Q: The target is a transposase IS200-like domain-containing protein from Rhodohalobacter sp. SW132.

Target sequence: MERNVEPLEEGHFYHIYNRGAGKASIFFTDQDYNLFIEKYFYYLYVPAETFAWCLLKNHFHLLIRVRTTEEQFQTFKTLKPHFPEKSFYGDKFSSPKPYLVSQQLSHLFNSYTKTINLKTNRSGTLIEGTFKRKKIKDEDHFLHIACYIHRNPIHHGISANFSDYSHSSYQRILSGDHPFVESKNLTQRFGGINNFIEAHSEFKHKLGDEFYLE

Starting minibinder sequence: MLTEEEIEEILPKGNSKILRQILKGLDKNHPMGQEIIELAKKASKIKDKEKRANLIIATFFYFMEYLFELEAQ

Predicted starting complex, target first:
């Protein structure tokens, strides 16, 4: 259990941020980024809705909504008939107890760190133990943070162009072909795909610094 | 490991990118790999977008279990 942090409340939206321990790199190859996002959806798809992400060399951002207990149950009920009988996932979720997002994020960080440590013959902590979280106050805040997350490669000078950065959700949302992200929901919140694109193009830091995690 | 030709036989062009990535990561001689190939074939034939997406998600979760099994060995 994380001490001295506000718990993540079901039904609410959050900007999530974490970084490498001591500001060190989390991702070393393109495969590492892909592994992280695959493990992320494995652990987080049921307890959270994911709207945006950006993975950078030494930190990452997520925009999520914490699913309610009932929503998690309905998600399991929808998926369970499709699991093979021997599936660990299908068997493990016969209990109605909901997942906690903070616990699943810890499982993600530990699982990813173990794989990287084995691959690179290192030991010890790779990702800071306590991630940062900021509750989203309203729809304008939500839309603004979605743009901020996708534009993060420009903000940190990692890429000249956010739209072709490989390790964010931007292009996956535009394609609408990612089963783990409600791309249509997100673009509709902007008023459609053209408004979504325009908002990202015209983005300006107009909220106070306390609304941005870094 | 499946070849590009074998993947094209399982999933025609224009099918799910996630299913193609899953198939690229499989050992076709592993029992779980064989089950995942069959799940991918089934998913590729579903016309209902929501039902197809749900099977793709379940197939992905089973693929992750397969990867965890390989790491444990």
């Amino acid at each position: 259990m994380e001490r001295n942090v506000e718990p993540l409340e079901e039904g609410h939206f959050y900007h999530i941020y974490n970084r490498g321990a001591g500001k060190a790199s989390i991702f070393f190859t393109d495969q590492d980024y892909n592994l992280f996002i695959e493990k992320y959806f494995y652990y987080l798809y049921v307890p959270a809705e994911t709207f945006a992400w950006c993975l950078l060399k030494n930190h990452f951002h997520l925009l999520i909504r914490v699913r309610t207990t009932e929503e998690q149950f309905q998600t399991f009920k929808t998926l369970k008939p499709h699991f093979p009988e021997k599936s660990f996932y299908g068997d493990k979720f016969s209990s109605p107890k909901p997942y906690l997002v903070s616990q699943q994020l810890s499982h993600l960080f530990n699982s990813y760190t173990k794989t990287i440590n084995l691959k690179t013959n290192r030991s010890g902590t790779l990702i800071e133990g306590t991630f940062k979280r900021k509750k989203i106050k309203d729809e304008d805040h939500f839309l603004h943070i979605a743009c901020y997350i996708h534009r993060n490669p420009i903000h940190h000078g990692i890429s000249a162009n956010f739209s072709d950065y490989s390790h964010s959700s931007y292009q996956r949302i535009l394609s609408g072909d990612h089963p783990f992200v409600e791309s249509k929901n997100l673009t509709q919140r902007f008023g459609g795909i053209n408004n979504f694109i325009e908002a990202h193009s015209e983005f300006k830091h107009k909220l106070g610094d306390e609304f941005y995690l870094e | 490991m499946l070849t590009e030709e074998e993947i094209e036989e399982i999933l025609p062009k224009g099918n799910s990118k996630i299913l193609r990535q899953i198939l690229k990561g499989l050992d076709k001689n592993h029992p779980m790999g064989q089950e995942i190939i069959e799940l991918a074939k089934k998913a590729s034939k579903i016309k209902d977008k929501e039902k197809r997406a749900n099977l793709i998600i379940a197939t992905f979760f089973y693929f992750m279990e397969y990867l965890f099994e390989l790491e444990a060995q």

A: All structures and binding effects here are computed estimates, untested by experiment.

Q: The first trial is p.Gly14Asn/p.Asn54Asp/p.Phe60His. Binder Gly14 is in a loop off the interface; in helix 4, Asn54 touches target Thr78 and Leu79, and Phe60 meets target Glu38, Phe41, Tyr42 and Phe180. Is predicted binding stronger or weaker?

A: Stronger, and this becomes the parent sequence. His60 keeps target Glu38 and Phe180 and hydrogen-bonds to the Glu38 backbone. Asp54 retains only Thr78, and Asn14 makes no steady contact. A ring that can hydrogen-bond may suit this partly polar spot, though the replacements share the credit.

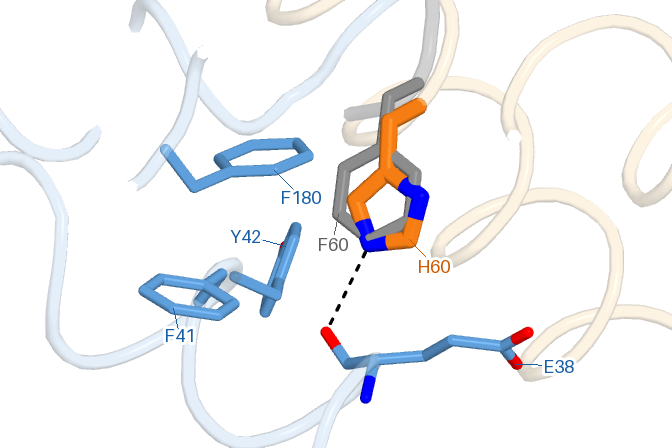
p.Phe60His beside target Glu38, Phe41, Tyr42 and Phe180, with the old side chain gray, the new orange and target residues blue. Only one of the repeated predictions is pictured each time, with dashes for its possible hydrogen bonds; only those that persist from model to model count as bonds in the text.

Q: Next is p.Gln21Lys/p.His60Phe/p.Phe61Leu. Binder Gln21, in helix 2, grazes target Asn34 and Glu38, His60 bonds to Glu38, and Phe61 nestles among target Tyr42, Tyr45, Phe83 and Tyr89. Does this affect predicted binding?

A: Yes, it weakens it greatly. Lys21 gains a salt bridge to target Glu38, but Phe60 cannot make the backbone bond and Leu61 loses Tyr45. Leucine probably underfills this aromatic pocket.

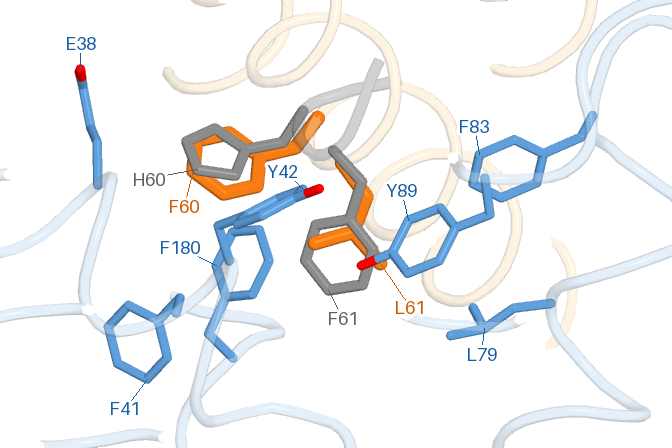
p.Phe61Leu/p.His60Phe with target Glu38, Tyr42, Phe83 and Tyr89.

Q: In p.Glu35Val/p.Ile57Thr/p.Tyr62Val, binder Glu35 of helix 3 starts out salt-bridged to target Lys86. Ile57 touches target Tyr45, Leu79, Pro179 and Phe180, and Tyr62 covers Pro84 and Ser87. Is the variant predicted to bind more tightly than the parent sequence?

A: No, far less tightly. Val35 trades the salt bridge for contact with target Pro84, Thr57 loses Pro179, and Val62 shifts to Phe83 and Pro84. Burying threonine's hydroxyl in a greasy patch may add to the cost.

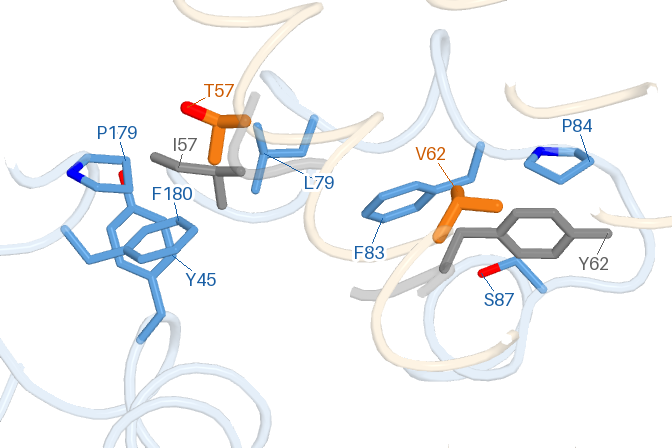
p.Ile57Thr/p.Tyr62Val with target Tyr45, Leu79, Pro84 and Phe180.

Q: Rate the predicted effect of p.Met32Glu/p.Tyr62Gln/p.Phe68Gln: helps, hurts or neutral? Binder Met32 has no steady partner, Tyr62 covers target Pro84 and Ser87, and Phe68 leans on target Tyr42 and Tyr43.

A: Hurts. Gln68 hydrogen-bonds to both tyrosines, but Gln62 only skims target His82, and Glu32 stays off the interface. The new bonds apparently do not repay the lost aromatic surface.

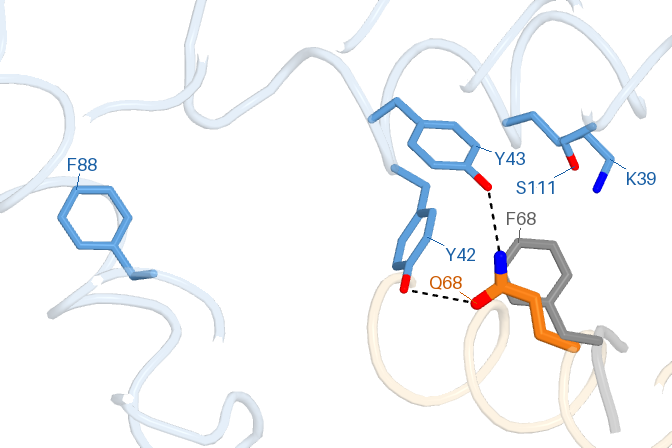
p.Phe68Gln with target Tyr42 and Tyr43.

Q: Consider p.His60Phe/p.Glu65Asp/p.Phe68Ile. Binder His60 bonds to target Glu38, and Phe68 meets Tyr42 and Tyr43. Glu65 hydrogen-bonds to target Ser87 and the backbone of Phe88 and Tyr89. Would you expect a stronger or weaker binder?

A: Much weaker. Phe60 regains target Phe41 and Tyr42 but gives up the backbone bond, and Ile68 loses Tyr43. Asp65 keeps its backbone bonds and bonds to Tyr42 instead of Ser87, perhaps being too short to span the whole site.

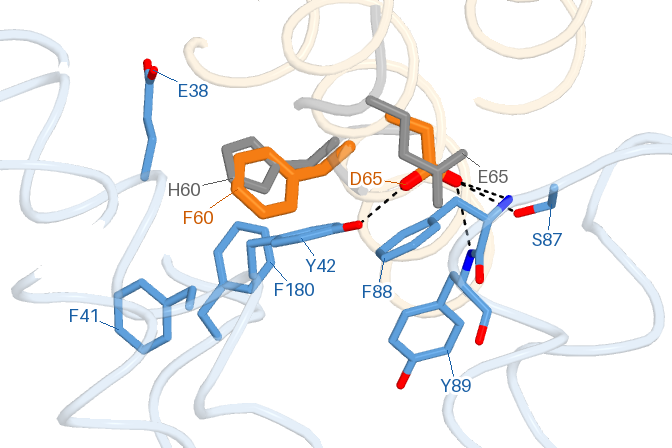
p.Glu65Asp/p.His60Phe with target Glu38, Tyr42, Ser87, Phe88 and Tyr89.

Q: Does p.Asn15Val/p.Asp54Leu/p.Glu71Tyr do anything to predicted binding? Binder Asn15 is a loop residue without steady contacts, Asp54 touches target Thr78, and Glu71, late in helix 4, hydrogen-bonds to target Thr115 and touches Leu118.

A: Yes, it weakens it sharply. Leu54 still meets target Thr78, while Val15 and Tyr71 have no lasting partner. Losing the Thr115 bond is a plausible cause, though valine could also strain the binder's loop.

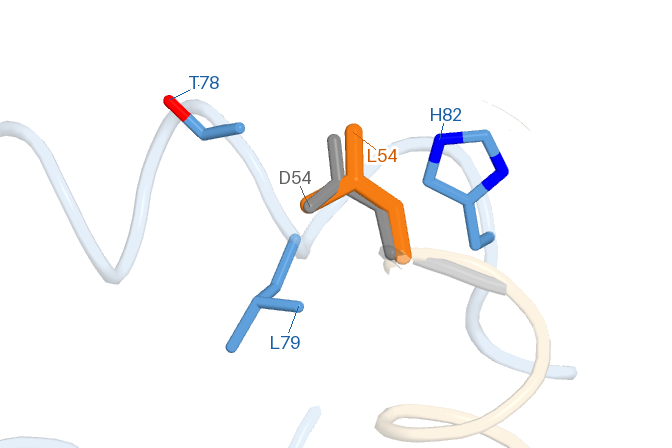
p.Asp54Leu with target Thr78, Leu79 and His82.

Q: Take p.Asn15His/p.Pro31Val/p.Ile57Glu. Binder Asn15 and Pro31 are off the interface, while Ile57 sits among target Tyr45, Leu79, Pro179 and Phe180. Is modelled binding tighter than for the parent sequence?

A: No, far looser, and the binder cannot be placed reliably, so its new contacts are unknown. A charge at position 57 is the likeliest problem, since that nonpolar patch offers little to replace the water a carboxylate must shed.

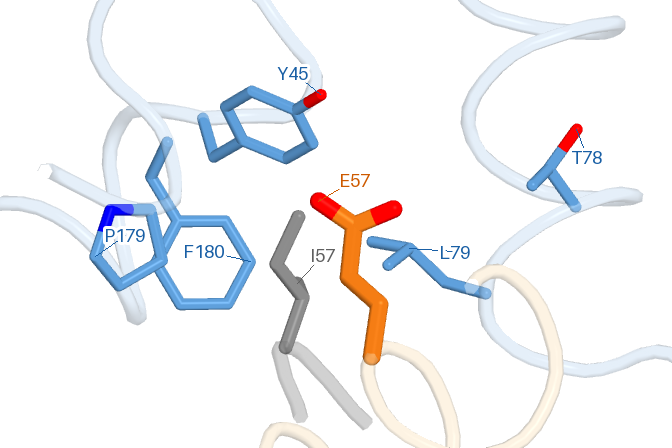
p.Ile57Glu with target Tyr45, Leu79, Pro179 and Phe180.

Q: Binder Ala53 brushes target Pro179, Phe68 meets Tyr42 and Tyr43, and Glu71 bonds to Thr115. Is p.Ala53Val/p.Phe68Ala/p.Glu71Lys predicted to help, hurt or be neutral?

A: It hurts badly, again leaving the binding arrangement uncertain. Removing the ring at 68 and reversing the charge at 71 may loosen that end of helix 4, but there are no dependable contacts to confirm it.

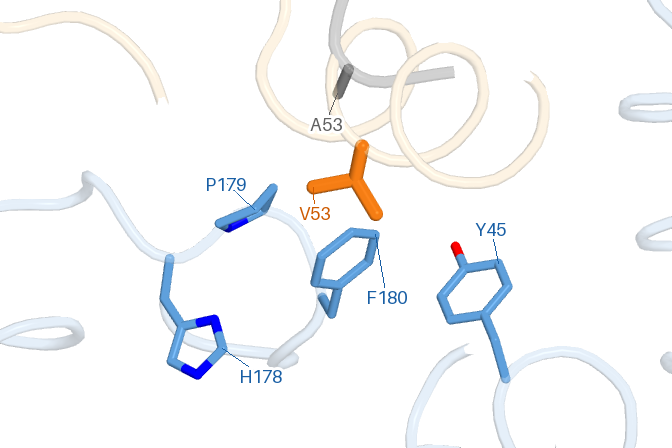
p.Ala53Val with target Tyr45, His178, Pro179 and Phe180.

Q: Now p.Asn14Gly/p.Ile18Val/p.His60Phe. Binder Asn14 has no steady partner, Ile18 in helix 2 touches target Pro179 and Phe180, and His60 bonds to Glu38. Is the prediction stronger or weaker?

A: Much weaker. Gly14 stays off the interface, the shorter Val18 loses target Phe180, and Phe60 exchanges the backbone bond for Phe41 and Tyr42. Each return to Phe60 has accompanied a large predicted loss, which suggests histidine matters, though it never changes alone.

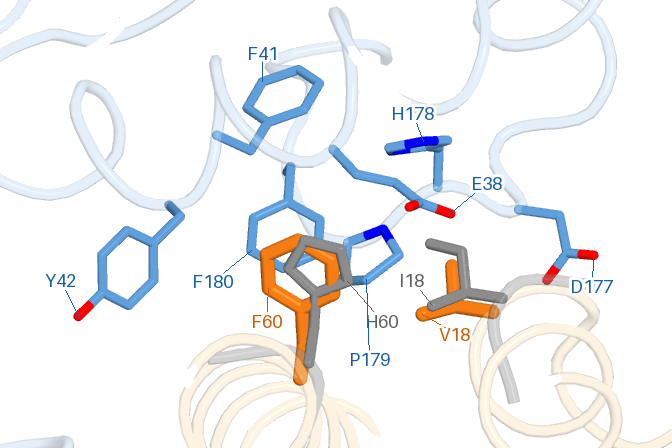
p.His60Phe/p.Ile18Val with target Glu38, Phe41, Tyr42, Pro179 and Phe180.

Q: Binder Leu55 rests against target His82, Ile57 fills the patch around Leu79 and Pro179, and Phe63 grazes Glu38. Does p.Leu55His/p.Ile57Met/p.Phe63Tyr alter predicted binding?

A: Yes, it weakens it. His55 adds a hydrogen bond to target His82, Met57 keeps isoleucine's partners, and Tyr63 still only grazes Glu38. Binder Asp54 loses target Thr78 and Glu71 loses Leu118, but the contacts give no clear explanation.

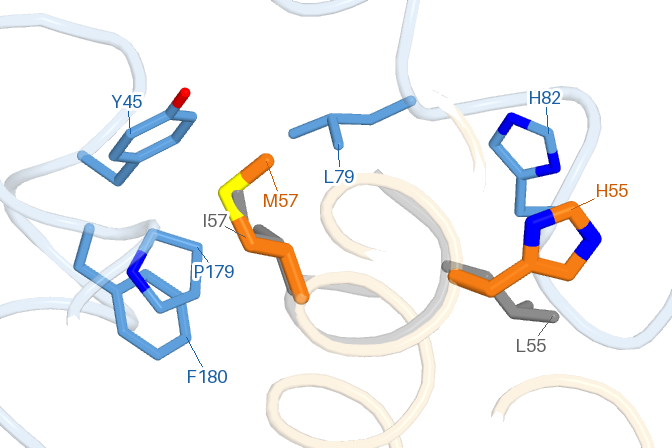
p.Ile57Met/p.Leu55His with target Tyr45, Leu79, His82, Pro179 and Phe180.

Q: What about p.Ile18Tyr/p.Tyr62Arg/p.Glu65Thr? Binder Ile18 touches target Pro179 and Phe180, Tyr62 covers Pro84 and Ser87, and Glu65 bonds to the stretch from Ser87 to Tyr89. Is it expected to bind more tightly than the parent sequence?

A: No, far less tightly, and in a different orientation. Tyr18 now meets target Phe83, Arg62 has no steady partner, and Thr65 merely brushes Phe180. Extra bulk at 18 and the lost bonds at 65 may together dislodge the binder.

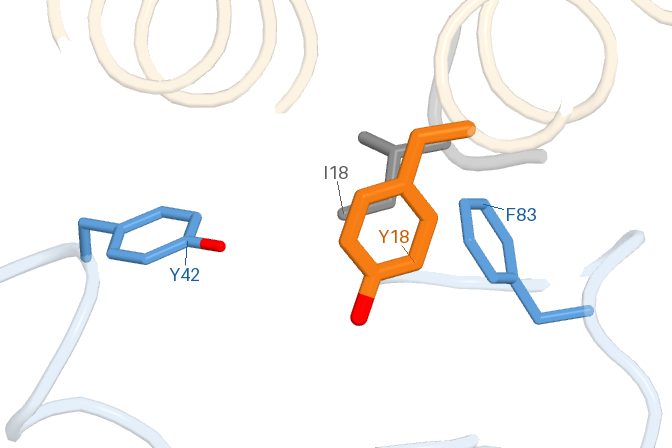
p.Ile18Tyr with target Tyr42 and Phe83, the parent binder superimposed on the variant.

Q: Rate the predicted effect of p.Ala53Ile/p.Ala58Pro/p.Glu65Asp. Binder Ala53 skims target Pro179, Ala58 faces His82 and Phe83, and Glu65 bonds to Ser87, Phe88 and Tyr89.

A: It hurts greatly. Ile53 settles against target Pro179 and Pro58 meets Leu79 and His82, but Asp65 bonds only to Tyr42. Proline, lacking a backbone NH, probably also distorts helix 4, which carries most of the interface.

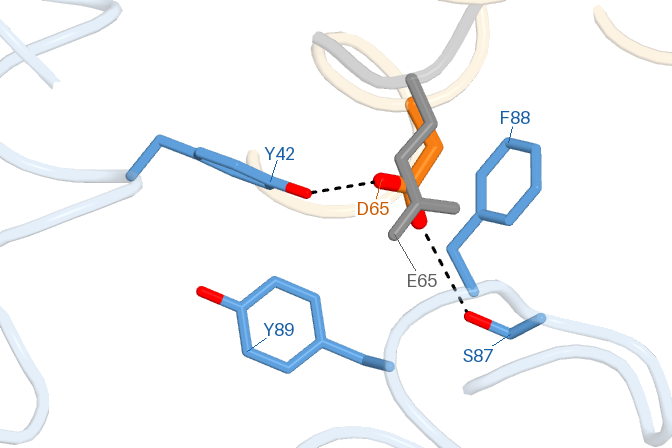
p.Glu65Asp with target Tyr42, Ser87, Phe88 and Tyr89.

Q: The next trial is p.Glu8Ala/p.Gly25Arg/p.Ala58Val. Binder Glu8 in helix 1 and Gly25 in helix 2 have no steady partners, and Ala58 faces target His82 and Phe83. Would you call predicted binding stronger or weaker?

A: Stronger, so this is the new parent sequence. Arg25 forms a salt bridge with target Glu38, Val58 adds Leu79 to alanine's partners, and Ala8 stays clear. Binder Lys49 also bonds to the target Gly176 backbone, and Glu65 to Tyr42. Charge pairing and a better-filled hollow could both contribute.

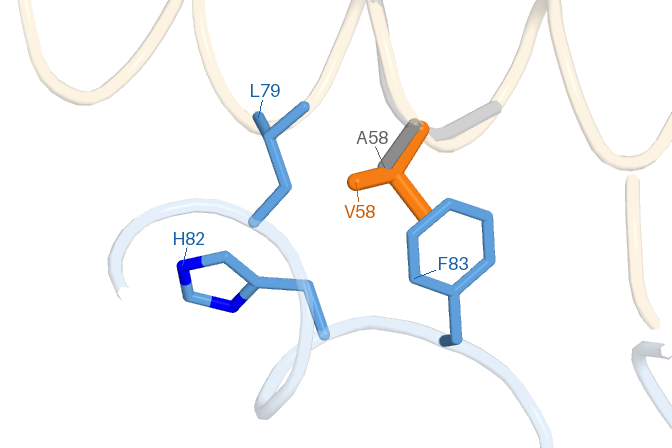
p.Ala58Val with target Leu79, His82 and Phe83.

Q: Does p.Arg25Glu/p.Glu65Gln/p.Phe68Tyr change predicted binding? Binder Arg25 pairs with target Glu38, Glu65 bonds to Tyr42 and Ser87 through Tyr89, and Phe68 meets Tyr42 and Tyr43.

A: Yes, it weakens it severely, and no trustworthy complex emerges. Glu25 would probably repel target Glu38, and neutral Gln65 should accept hydrogen bonds less strongly than a carboxylate. The effect of Tyr68 cannot be separated out.

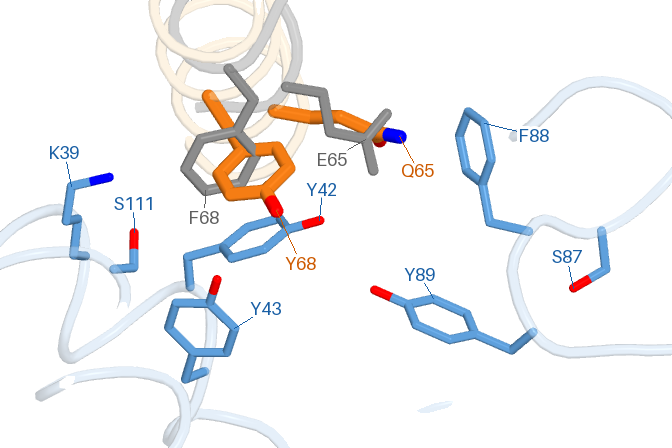
p.Glu65Gln/p.Phe68Tyr with target Tyr42, Tyr43, Ser87, Phe88 and Tyr89.

Q: In p.Asp54Asn/p.Tyr62Phe/p.Met64Leu, binder Asp54 starts against target Leu79, Tyr62 against Pro84 and Ser87, and Met64 against Glu38, Lys39 and Tyr42. Is the variant predicted to bind more tightly?

A: No, about as tightly, and the parent sequence stays. Each new residue keeps the old partners, and Phe62 adds target Lys86, although binder Glu65 loses its Tyr42 bond. Shape seems to matter more here than the charge at 54 or the hydroxyl at 62.

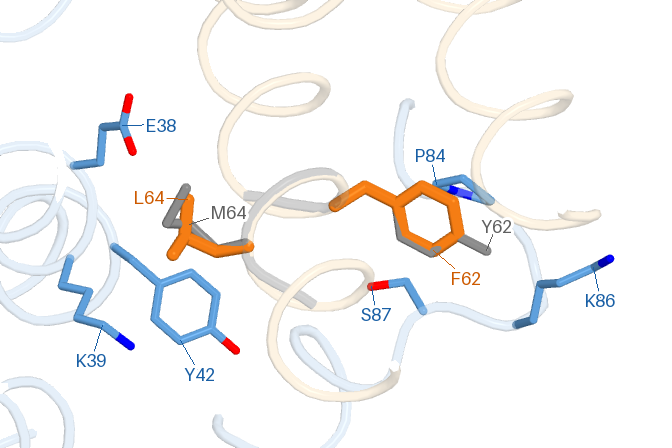
p.Met64Leu/p.Tyr62Phe with target Glu38, Lys39, Tyr42, Pro84, Lys86 and Ser87.

Q: Is p.Ile18Phe/p.Arg25Tyr/p.Glu65Asn expected to help, hurt or be neutral? Binder Ile18 touches target His178, Pro179 and Phe180, Arg25 pairs with Glu38, and Glu65 bonds to Tyr42 and Ser87 through Tyr89.

A: It hurts greatly. Phe18 keeps the same partners, but Tyr25 only skims target Gln31 and Asn34. Asn65 touches Phe88 and bonds only to Tyr42. The missing salt bridge and hydrogen bonds probably account for the loss.

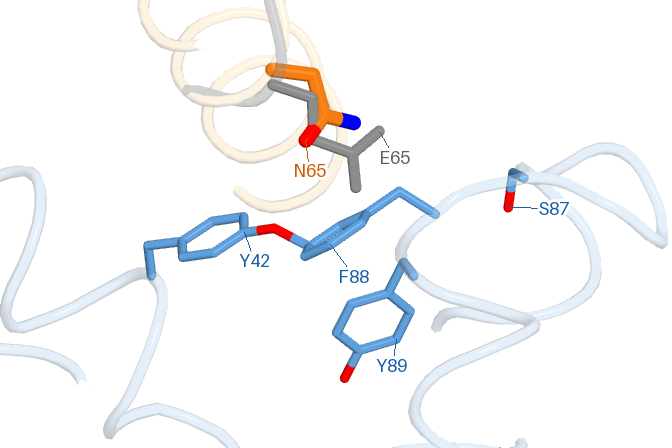
p.Glu65Asn with target Tyr42, Ser87, Phe88 and Tyr89.

Q: Take p.His60Met/p.Phe61Leu/p.Glu65Val. Binder His60 bonds to the target Glu38 backbone, Phe61 sits among Tyr42, Tyr45, Phe83, Tyr89 and Phe180, and Glu65 bonds to Tyr42 and Ser87 through Tyr89. Is predicted binding stronger or weaker?

A: Weaker. Met60 still touches target Glu38 and Phe180, Leu61 loses Tyr45 and Tyr89, and Val65 touches only Phe88. Nonpolar contact apparently cannot replace the hydrogen bonds at 60 and 65, though the contacts do not explain why this loss is milder than with other replacements of Glu65.

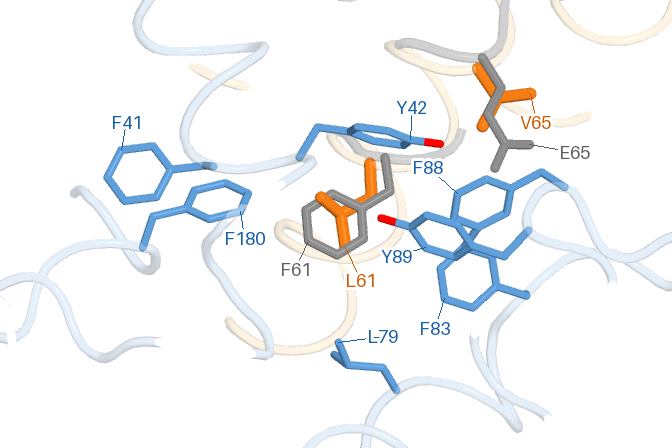
p.Phe61Leu/p.Glu65Val with target Tyr42, Phe83, Phe88, Tyr89 and Phe180.

Q: Which design is best overall?

A: The one carrying p.Glu8Ala/p.Gly14Asn/p.Gly25Arg/p.Asn54Asp/p.Ala58Val/p.Phe60His. It has a confidently modelled interface and is predicted to bind better than the starting design.

Final sequence: MLTEEEIAEILPKNNSKILRQILKRLDKNHPMGQEIIELAKKASKIKDKEKRADLIIVTHFYFMEYLFELEAQ

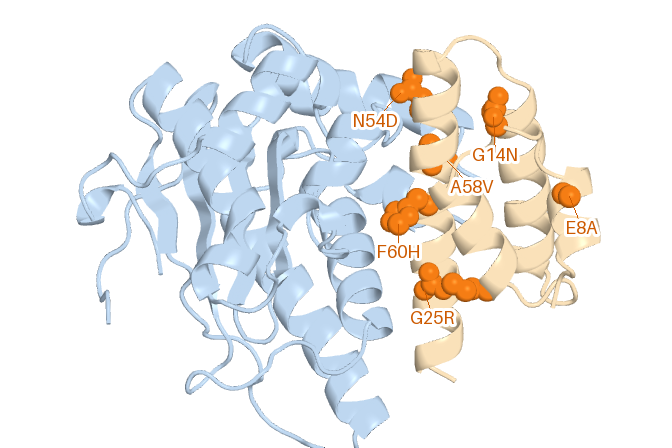
The final complex, with the target pale blue, the binder pale orange and side chains that differ from the start as orange spheres.

Q: What does this target want from a binder?

A: The predictions favor an unbroken helix 4 with a nonpolar center: Ile57 and Val58 around target Leu79, Phe61 in the aromatic pocket, and Ile18 from helix 2 against target Pro179 and Phe180. They also favor aromatic rings at 62, over target Pro84, and at 68, against Tyr42 and Tyr43.

Around that center they favor well-placed polar groups: Arg25 and His60 for target Glu38, Glu65 for Ser87 and the backbone of Phe88 and Tyr89, and Glu71 for Thr115. Conservative replacements at 54, 62 and 64 appear tolerated together.

They disfavor polar or charged residues at 57, proline at 58, smaller side chains at 61 or 68, a negative charge at 25, and every tested substitute for His60, Glu65 or Glu71. Since replacements always come in groups, each preference is an inference.